User: The target is the hydrogenase assembly chaperone HypC/HupF, possibly one domain of it. Its sequence is: MCVAVPAEVLEIKEGNIGLVDYGNLKQEVRLDLVDVKVGEYVLVHVGFAIQRLSREEGLETLEIFKQVYAALEE
The starting binder is an antibody Fv, heavy chain then light chain: VH: EVQLLESGGGLVQPGGSLRLSCAASGFTFSDYTMAWVRQAPGKGLEWVSRIEAVTGMTHYADSVKGRFTISRDNSKNTLYLQMNSLRAEDTAVYYCAGEKRVYSGSTTRTPSGYEIHWGQGTLVTVSS VL: DIQMTQSPSSLSASVGDRVTITCRASQSVREWLAWYQQKPGKAPKLLIYKASNLQTGVPSRFSGSGSGTEFSLTISGLQPDDFATYYCQQDLKAPFTFGQGTKVEIK

Modelled complex:
Amino acid sequence: MCVAVPAEVLEIKEGNIGLVDYGNLKQEVRLDLVDVKVGEYVLVHVGFAIQRLSREEGLETLEIFKQVYAALEE
Amino acid sequence: EVQLLESGGGLVQPGGSLRLSCAASGFTFSDYTMAWVRQAPGKGLEWVSRIEAVTGMTHYADSVKGRFTISRDNSKNTLYLQMNSLRAEDTAVYYCAGEKRVYSGSTTRTPSGYEIHWGQGTLVTVSS
Amino acid sequence: DIQMTQSPSSLSASVGDRVTITCRASQSVREWLAWYQQKPGKAPKLLIYKASNLQTGVPSRFSGSGSGTEFSLTISGLQPDDFATYYCQQDLKAPFTFGQGTKVEIK
């Protein structure tokens, strides 16, 4: 099971399609399950955003992931 | 005044190493995703590497993977590029660049623009 | 990797001309295409982001269009300041590749 990295919401398109950015890749995902704004973060599973994070929560979550990734790189 | 200033370029032998620095001032460095872009003499631009503002995750062009390491020190407002196992084809002017998405309004469908800054470049020459 | 191919490689034009530079991607980059201007000895300058959006401070004679795999940069009413090399860059996925450049010279 992969560790879910929060992605920043860049656009909200018609049909509940969002464009999100992981940093190295922009991807379209379904936003049907969340209520999110541009600039906030989402966790994505199988093409759907499954959790909304405020910008502050997304940044905090990314900091935790950064620490986990640093520990695993040994 | 916004400034990005590269340093550390010079002449180095094939197989050698150099560390480039890019000092930032006039903006909140930690908010910016930073990148290195190079340009061989008389040639076009080549994207080299990027380090994310928040996660610190790094990405590299295939031509430099395993030899170059991008890093940043937010407490010193400085971006680095450690270049090892240098080859003649690495000869280029190396630019640092930073970008940050700008959002307008409380609810928007797209970002309203970018704040983007470039340094002046530093020359790396790899030659016997 | 997504390859970006520009045409023409160079062009000569007169002040006041309308010039168009094209950029083709080897696979769709949707709208994630930027245009840069670079003058000799200088860092690149962002002109257009997301295919058609004019960056702050860029003259309105510059415009961009296209999506998917085909993109254009148009300069309407070429000025002496517009002598430069122009590059497209895809911003969809790493590696974030540039086109090979188009040099614009005065006739």
Residues are numbered sequentially along each chain as shown. Where on the target does this binder sit?

Expert: It sits on a mixed surface. Strand residues E8, L10, E11, L19 and K26 of the target lie beside a loop, G23 to L25, and a helix contributes L59 and L62. Heavy R101 forms salt bridges with target E8 and D21, and heavy Y103 hydrogen-bonds to E8 and packs on V38 and G39. CDR-H2 covers G23, N24 and the helix. On the light chain, W32 packs on L10, L19 and K26, K50 pairs with E11, and D91 pairs with K26. All of this, like every outcome below, is a computer model's prediction that no experiment has tested.

User: The first candidate changes CDR-H2 of the heavy chain, E52Q. Is it a poorer binder of the target than the starting design?

Expert: No, it is predicted to be a better binder. Heavy E52 packs on target G23. Q52 keeps that packing and adds a side-chain hydrogen bond to the G23 backbone. A neutral, polar side chain probably suits this exposed stretch of backbone better than a charged one. E52Q is carried forward.

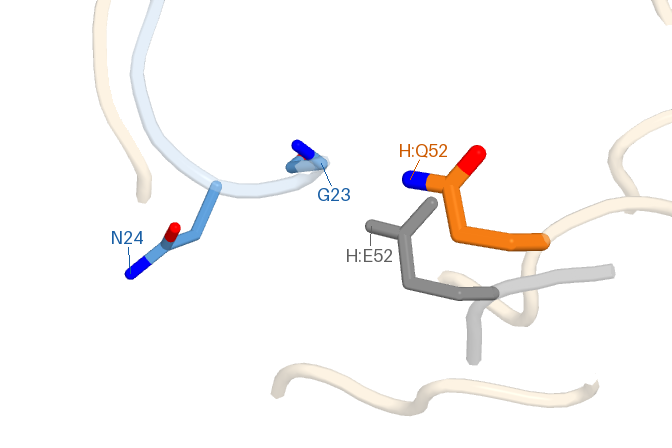
Heavy E52Q beside target G23 and N24, with the old side chain in gray, the new one in orange and the target's residues in blue. Each close-up shows one of several predicted models, with close polar atoms joined by dashes; some don't hold up in repeat predictions, and the text doesn't count them.

User: Next, two heavy-chain substitutions together: M57K in CDR-H2 and T108M in CDR-H3. Say whether M57K+T108M raises binding.

Expert: It doesn't; predicted binding is lower. Heavy M57 packs on target V5, while K57 makes only loose contact with V5 and Y22. Heavy T108 is already at the fringe, near I12 and V38, and M108 stays marginal, near V38 alone. Swapping a greasy side chain for a charged one beside V5 may be part of the cost, but the pair is not separated. The best design so far still carries only E52Q.

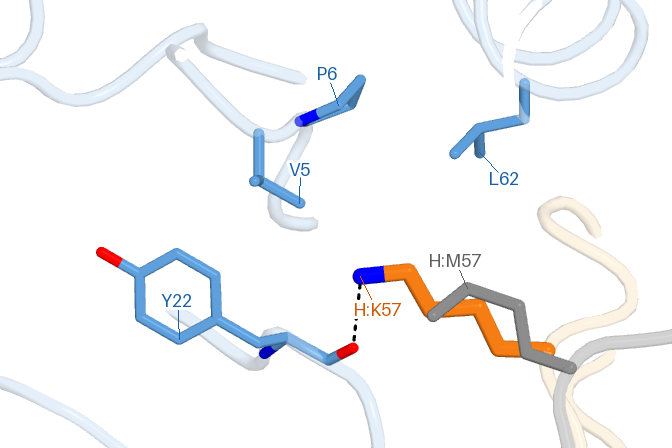
Heavy M57K near target V5, P6, Y22 and L62.

User: The next candidate combines Y103S and R109N in CDR-H3 of the heavy chain with D91L in CDR-L3 of the light chain. For this variant, which direction does binding take?

Expert: Downward: predicted binding deteriorates. Heavy Y103 gives up its hydrogen bond to target E8 and its packing on V38 and G39, and S103 has no lasting contact. Heavy R109 hydrogen-bonds to the backbone of I12 and packs on I12 and K13; N109 only grazes I12. Light L91 keeps the backbone hydrogen bond to K26 but loses the salt bridge. Heavy R101 also loses its salt bridge with D21. The likely problem is the combined loss of polar and charged partners, with no way to say which substitution matters most. The best design so far is unchanged.

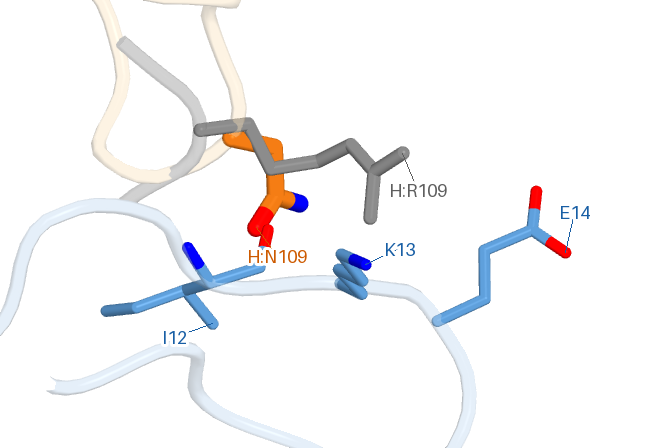
Heavy R109N near target I12, K13 and E14.

User: Now a single light-chain substitution in CDR-L3, F96I. Is it a poorer binder than the best design so far?

Expert: No, it is predicted to be an equivalent binder. Light F96 packs on target N24, and I96 has no steady contact at all. Since losing the ring changes nothing noticeable, that packing probably contributes little. F96 stays, because the substitution offers no gain.

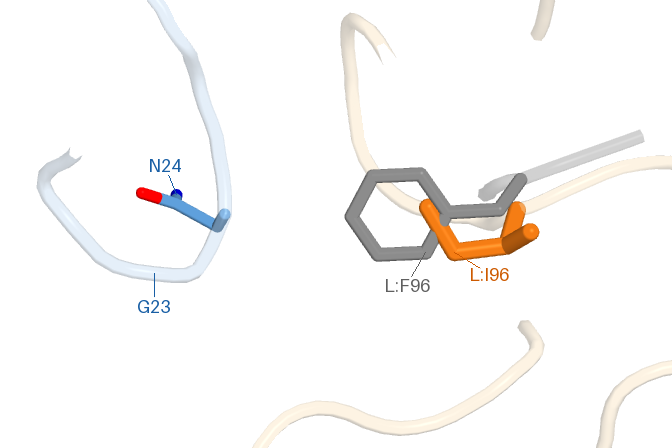
Light F96I near target G23 and N24.

User: Back to CDR-H3 of the heavy chain, with S112Y. Say whether it raises binding.

Expert: It does, by prediction. Heavy S112 has no steady target contact, and Y112 reaches only lightly toward L10 and E11. The larger change is next door: heavy Y103 now also packs on target E8 and L10. Against that, heavy R109 loses its hydrogen bond to the I12 backbone. A bulky aromatic at 112 may help hold the loop against this strand. S112Y joins E52Q in the best design so far.

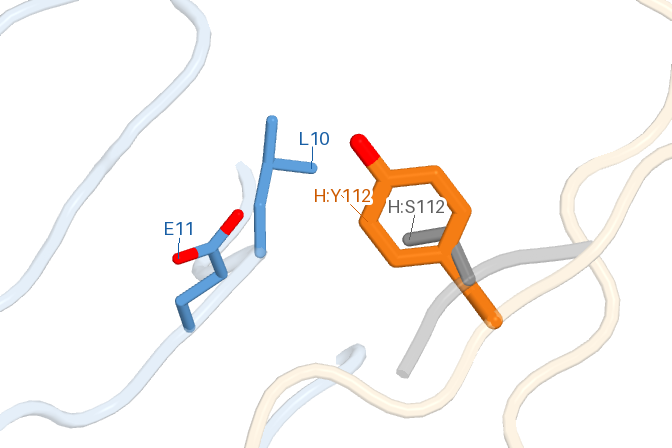
Heavy S112Y near target L10 and E11.

User: The next candidate is a small trim in CDR-H2 of the heavy chain, T55S. Which direction does binding take?

Expert: Downward: predicted binding deteriorates. Heavy T55 packs on target Y41 and L62, and S55 keeps only L62. Heavy V54 loses its contact with Y41 too, although heavy M57 gains packing on Y69. Serine is smaller than threonine by one methyl group, so the loss of nonpolar contact is a plausible reason. T55 stays.

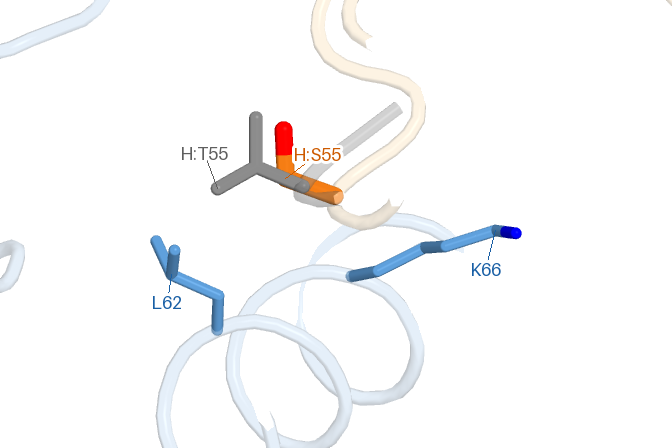
Heavy T55S near target L62 and K66, with the old binder laid onto the new pose.

User: The same T55S now comes with two light-chain substitutions, R30V in CDR-L1 and A94T in CDR-L3. Is T55S+R30V+A94T a poorer binder than the best design so far?

Expert: No, it is predicted to be a better binder. Heavy S55 again keeps L62 and loses Y41. Light R30 sits only loosely near target L19 and E28, and V30 has no steady contact. Light T94 keeps what A94 has, a backbone hydrogen bond with N24 and packing on it. Heavy V54 gains packing on E63, and heavy M57 on Y69. Because T55S alone is predicted to hurt, the gain must depend on the light-chain changes, alone or in combination, but the contacts don't show how. All three are carried forward.

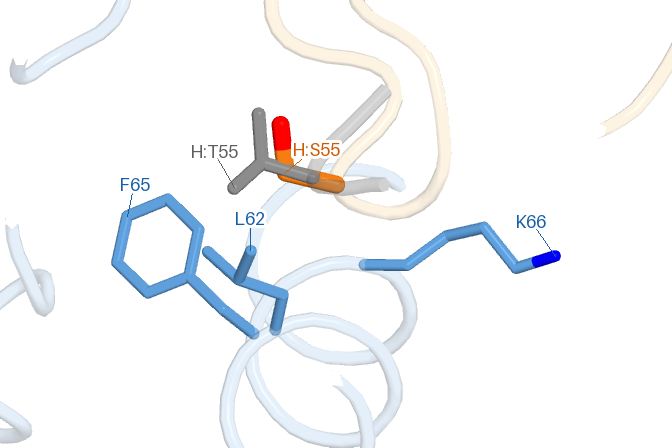
Heavy T55S near target L62, F65 and K66, with the old binder laid onto the new pose.

User: Next is K93R in CDR-L3 of the light chain. Say whether it raises binding.

Expert: It doesn't; predicted binding is flat. Light K93 packs on target L25, and R93 does the same. Both side chains are long and positively charged, which probably explains why the exchange is neutral. K93 stays.

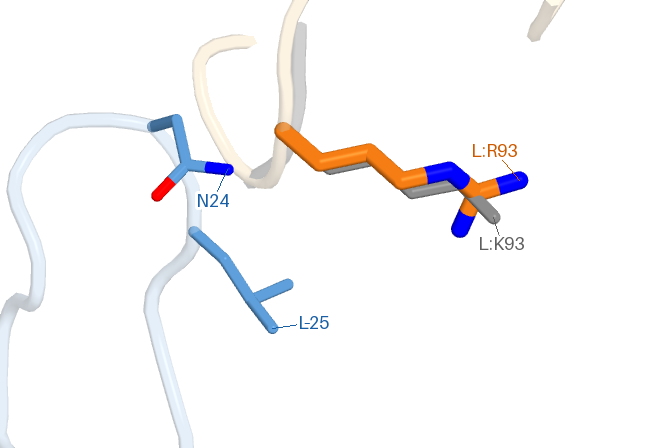
Light K93R near target N24 and L25.

User: Two heavy-chain substitutions follow: T33H in CDR-H1 and T108I in CDR-H3. Which direction does binding take for T33H+T108I?

Expert: Upward: predicted binding improves. Neither new side chain touches the target steadily. Heavy T33 has no contact to lose, while T108 gives up packing on target K37. Elsewhere, heavy P111 gains packing on E11 and V38, and heavy M57 loses Y69. The direct contacts don't explain the gain, and the two substitutions are not separated. Both are carried forward.

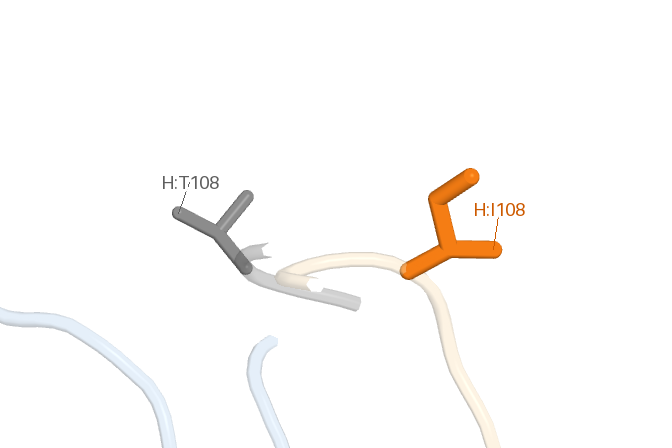
Heavy T108I, with the old binder laid onto the new pose and no target residue close enough to be drawn.

User: On the light chain, W32Q in CDR-L1 is now paired with K93R in CDR-L3. Is W32Q+K93R a poorer binder than the best design so far?

Expert: No, it is predicted to be an equivalent binder. Light W32 packs on target L10, L19 and K26. Q32 gives up the two leucines but keeps packing on K26 and adds a hydrogen bond to it. That polar contact may make up for the lost nonpolar surface. R93 still packs on L25. Neither substitution is kept.

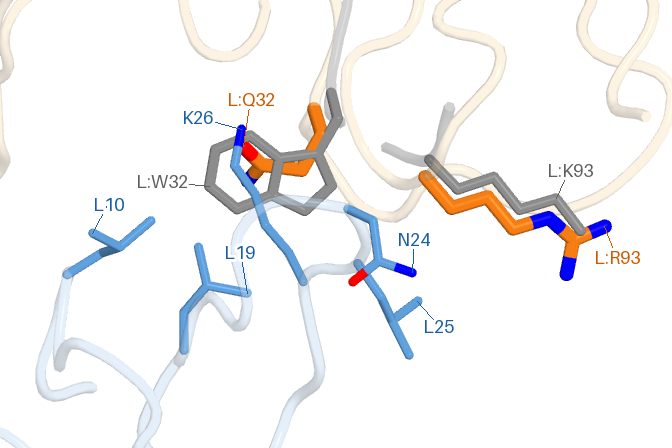
Light W32Q and K93R near target L10, L19, N24, L25 and K26.

User: Two more light-chain substitutions, both in CDR-L3: L92N and T94D. Say whether L92N+T94D raises binding.

Expert: It doesn't; it is predicted to lower it. Light N92 keeps the backbone hydrogen bond with target K26 but loses the side-chain packing that L92 provides. Light D94 holds on to both contacts with N24. Heavy M57 also loses its packing on F65. The shorter, polar N92 may cover K26 less well, though the added charge at 94 could matter as well. L92 and T94 stay.

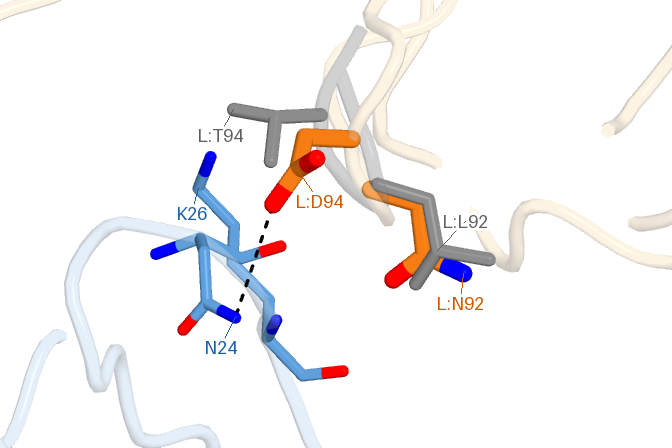
Light L92N and T94D near target N24 and K26.

User: In CDR-H2 of the heavy chain, the next candidate makes two neighboring changes, S55P+G56Y. Which direction does binding take?

Expert: Downward, and by a wide margin: predicted binding deteriorates badly. Heavy S55 packs on target L62, and G56 lies loosely near Y69. P55 and Y56 both pack on K66 instead. Meanwhile heavy V54 loses E63, heavy M57 loses F65 and heavy P111 loses E11. The added bulk probably disturbs how this loop meets the helix, but the pair can't be split. S55 and G56 stay.

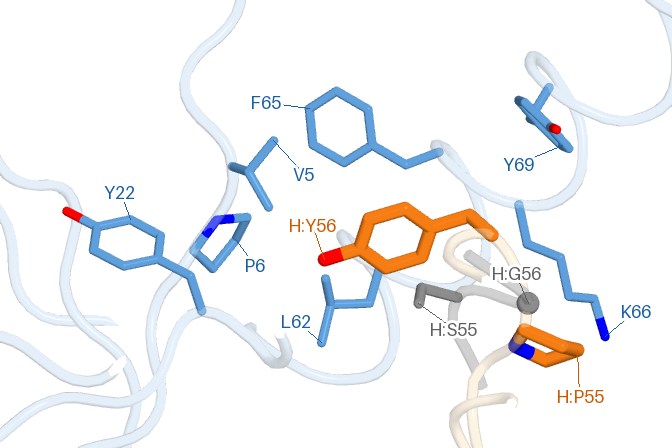
Heavy S55P and G56Y near target V5, P6, Y22, L62, F65, K66 and Y69.

User: Now a single substitution in CDR-H3 of the heavy chain, Y103P. Is it a poorer binder than the best design so far?

Expert: Yes, it is predicted to be a poorer binder. Heavy Y103 hydrogen-bonds to target E8 and packs on E8, L10, V38 and G39. P103 has no steady contact with any of them. Heavy P111 also loses E11, while heavy M57 gains Y69. Proline has neither the hydroxyl nor the aromatic ring, which likely accounts for the drop. Y103 stays.

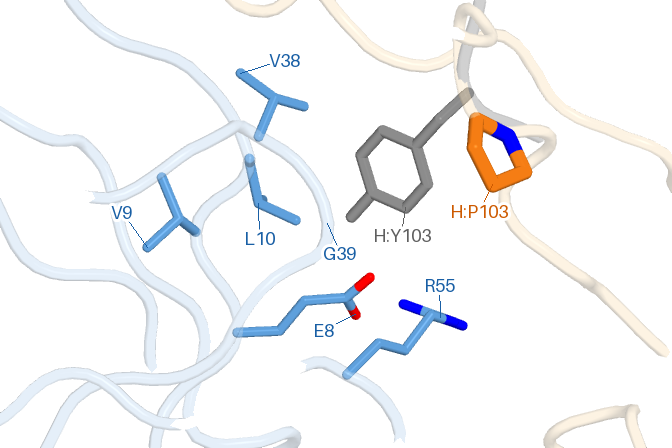
Heavy Y103P near target E8, V9, L10, V38, G39 and R55.

User: The same position changes again, this time alongside CDR-H2: heavy Q52M+Y103Q. Say whether it raises binding.

Expert: It doesn't; it is predicted to lower it severely. Heavy M52 still packs on target G23, but Q103 only skims V38 and loses the hydrogen bond to E8. The whole binder shifts in the model, and CDR-H2 loosens from the helix: heavy V54 loses L62 and E63, and heavy M57 loses F65. A polar chain without the ring seems a poor stand-in for tyrosine, although Q52M may share the blame. Q52 and Y103 stay.

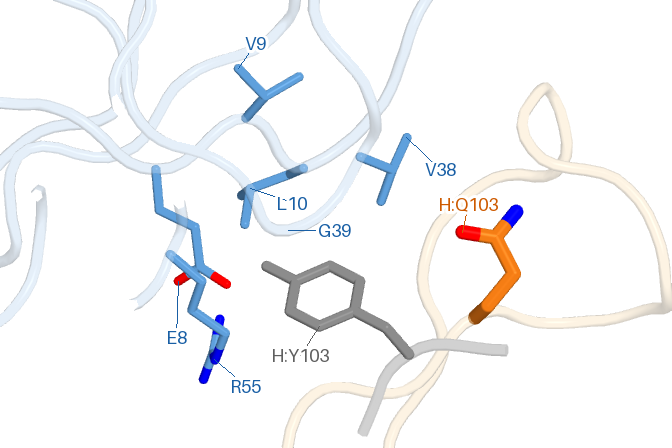
Heavy Y103Q near target E8, V9, L10, V38, G39 and R55.

User: Light K93R returns, alone, on the current best design. Which direction does binding take?

Expert: No directional change is predicted. Light R93 packs on target L25 just as K93 does, and the positive charge is preserved. Heavy M57 trades packing on F65 for packing on Y69, with no visible effect on the outcome. K93 stays.

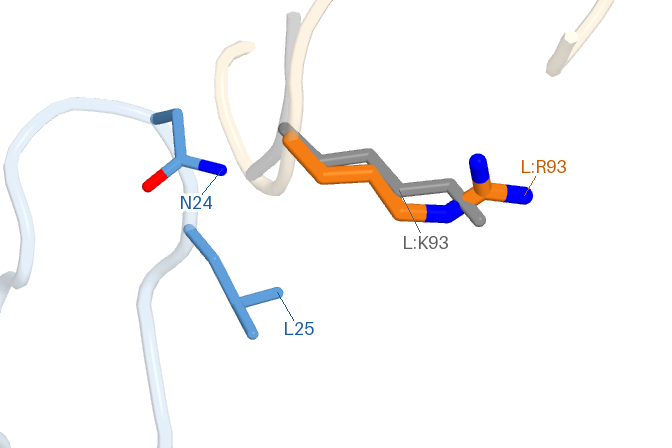
Light K93R near target N24 and L25.

User: Which design ends up best, and how does it compare with the start?

Expert: The best is the one carrying heavy E52Q, S112Y, T55S, T33H and T108I with light R30V and A94T. It is predicted to bind far better than the starting design, and the model is confident of its interface. Whether it really binds is unknown.
The final design, heavy chain then light chain: VH: EVQLLESGGGLVQPGGSLRLSCAASGFTFSDYHMAWVRQAPGKGLEWVSRIQAVSGMTHYADSVKGRFTISRDNSKNTLYLQMNSLRAEDTAVYYCAGEKRVYSGSTIRTPYGYEIHWGQGTLVTVSS VL: DIQMTQSPSSLSASVGDRVTITCRASQSVVEWLAWYQQKPGKAPKLLIYKASNLQTGVPSRFSGSGSGTEFSLTISGLQPDDFATYYCQQDLKTPFTFGQGTKVEIK

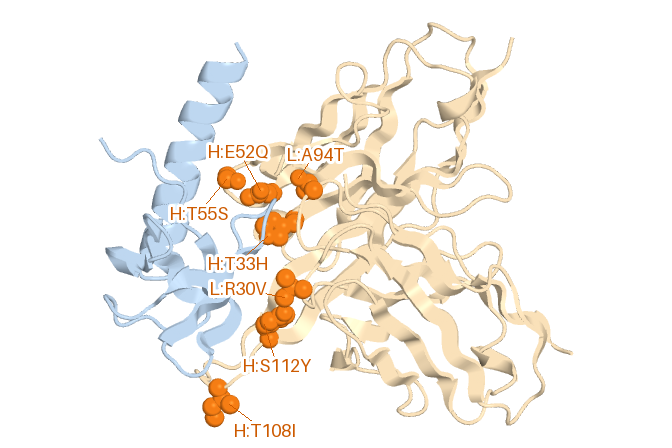
The whole final complex, with the target in pale blue, the binder in pale orange and the side chains that differ from the start as orange spheres.

User: So what does this target want from a binder?

Expert: The predictions favor a tyrosine at heavy 103 above all. It meets target E8, L10, V38 and G39 with both a hydrogen bond and an aromatic face, and every candidate that replaces it is predicted to do worse, though only Y103P tests it alone. Another tyrosine at heavy 112 is favored beside L10.

Charge should match the target's own. Heavy R101 faces E8 and D21, light K50 faces E11, and light D91 faces K26. Of these, only D91 is ever changed, and only in a losing combination, so their individual worth is inferred from the contacts.

In CDR-H2, a neutral polar glutamine at heavy 52 suits the G23 backbone better than glutamate. Heavy V54 and M57 offer nonpolar surface to the helix and to V5, and a lysine at 57 is best avoided, with the caution that it is tested only in a pair. At heavy 55, keep the side chain small: serine works in the final combination, though alone it loses to threonine, and proline there beside tyrosine at 56 is strongly disfavored.

On the light chain, leucine at 92 looks worth keeping over K26, again on paired evidence. Positions 93 and 96 are tolerant of the changes tried: arginine matches lysine at 93, and isoleucine matches phenylalanine at 96. Glutamine at 32 also seems acceptable, at least alongside R93. The gains that come with light V30 and T94, and with heavy H33 and I108, are best treated as packages, since the contacts don't reveal which member matters.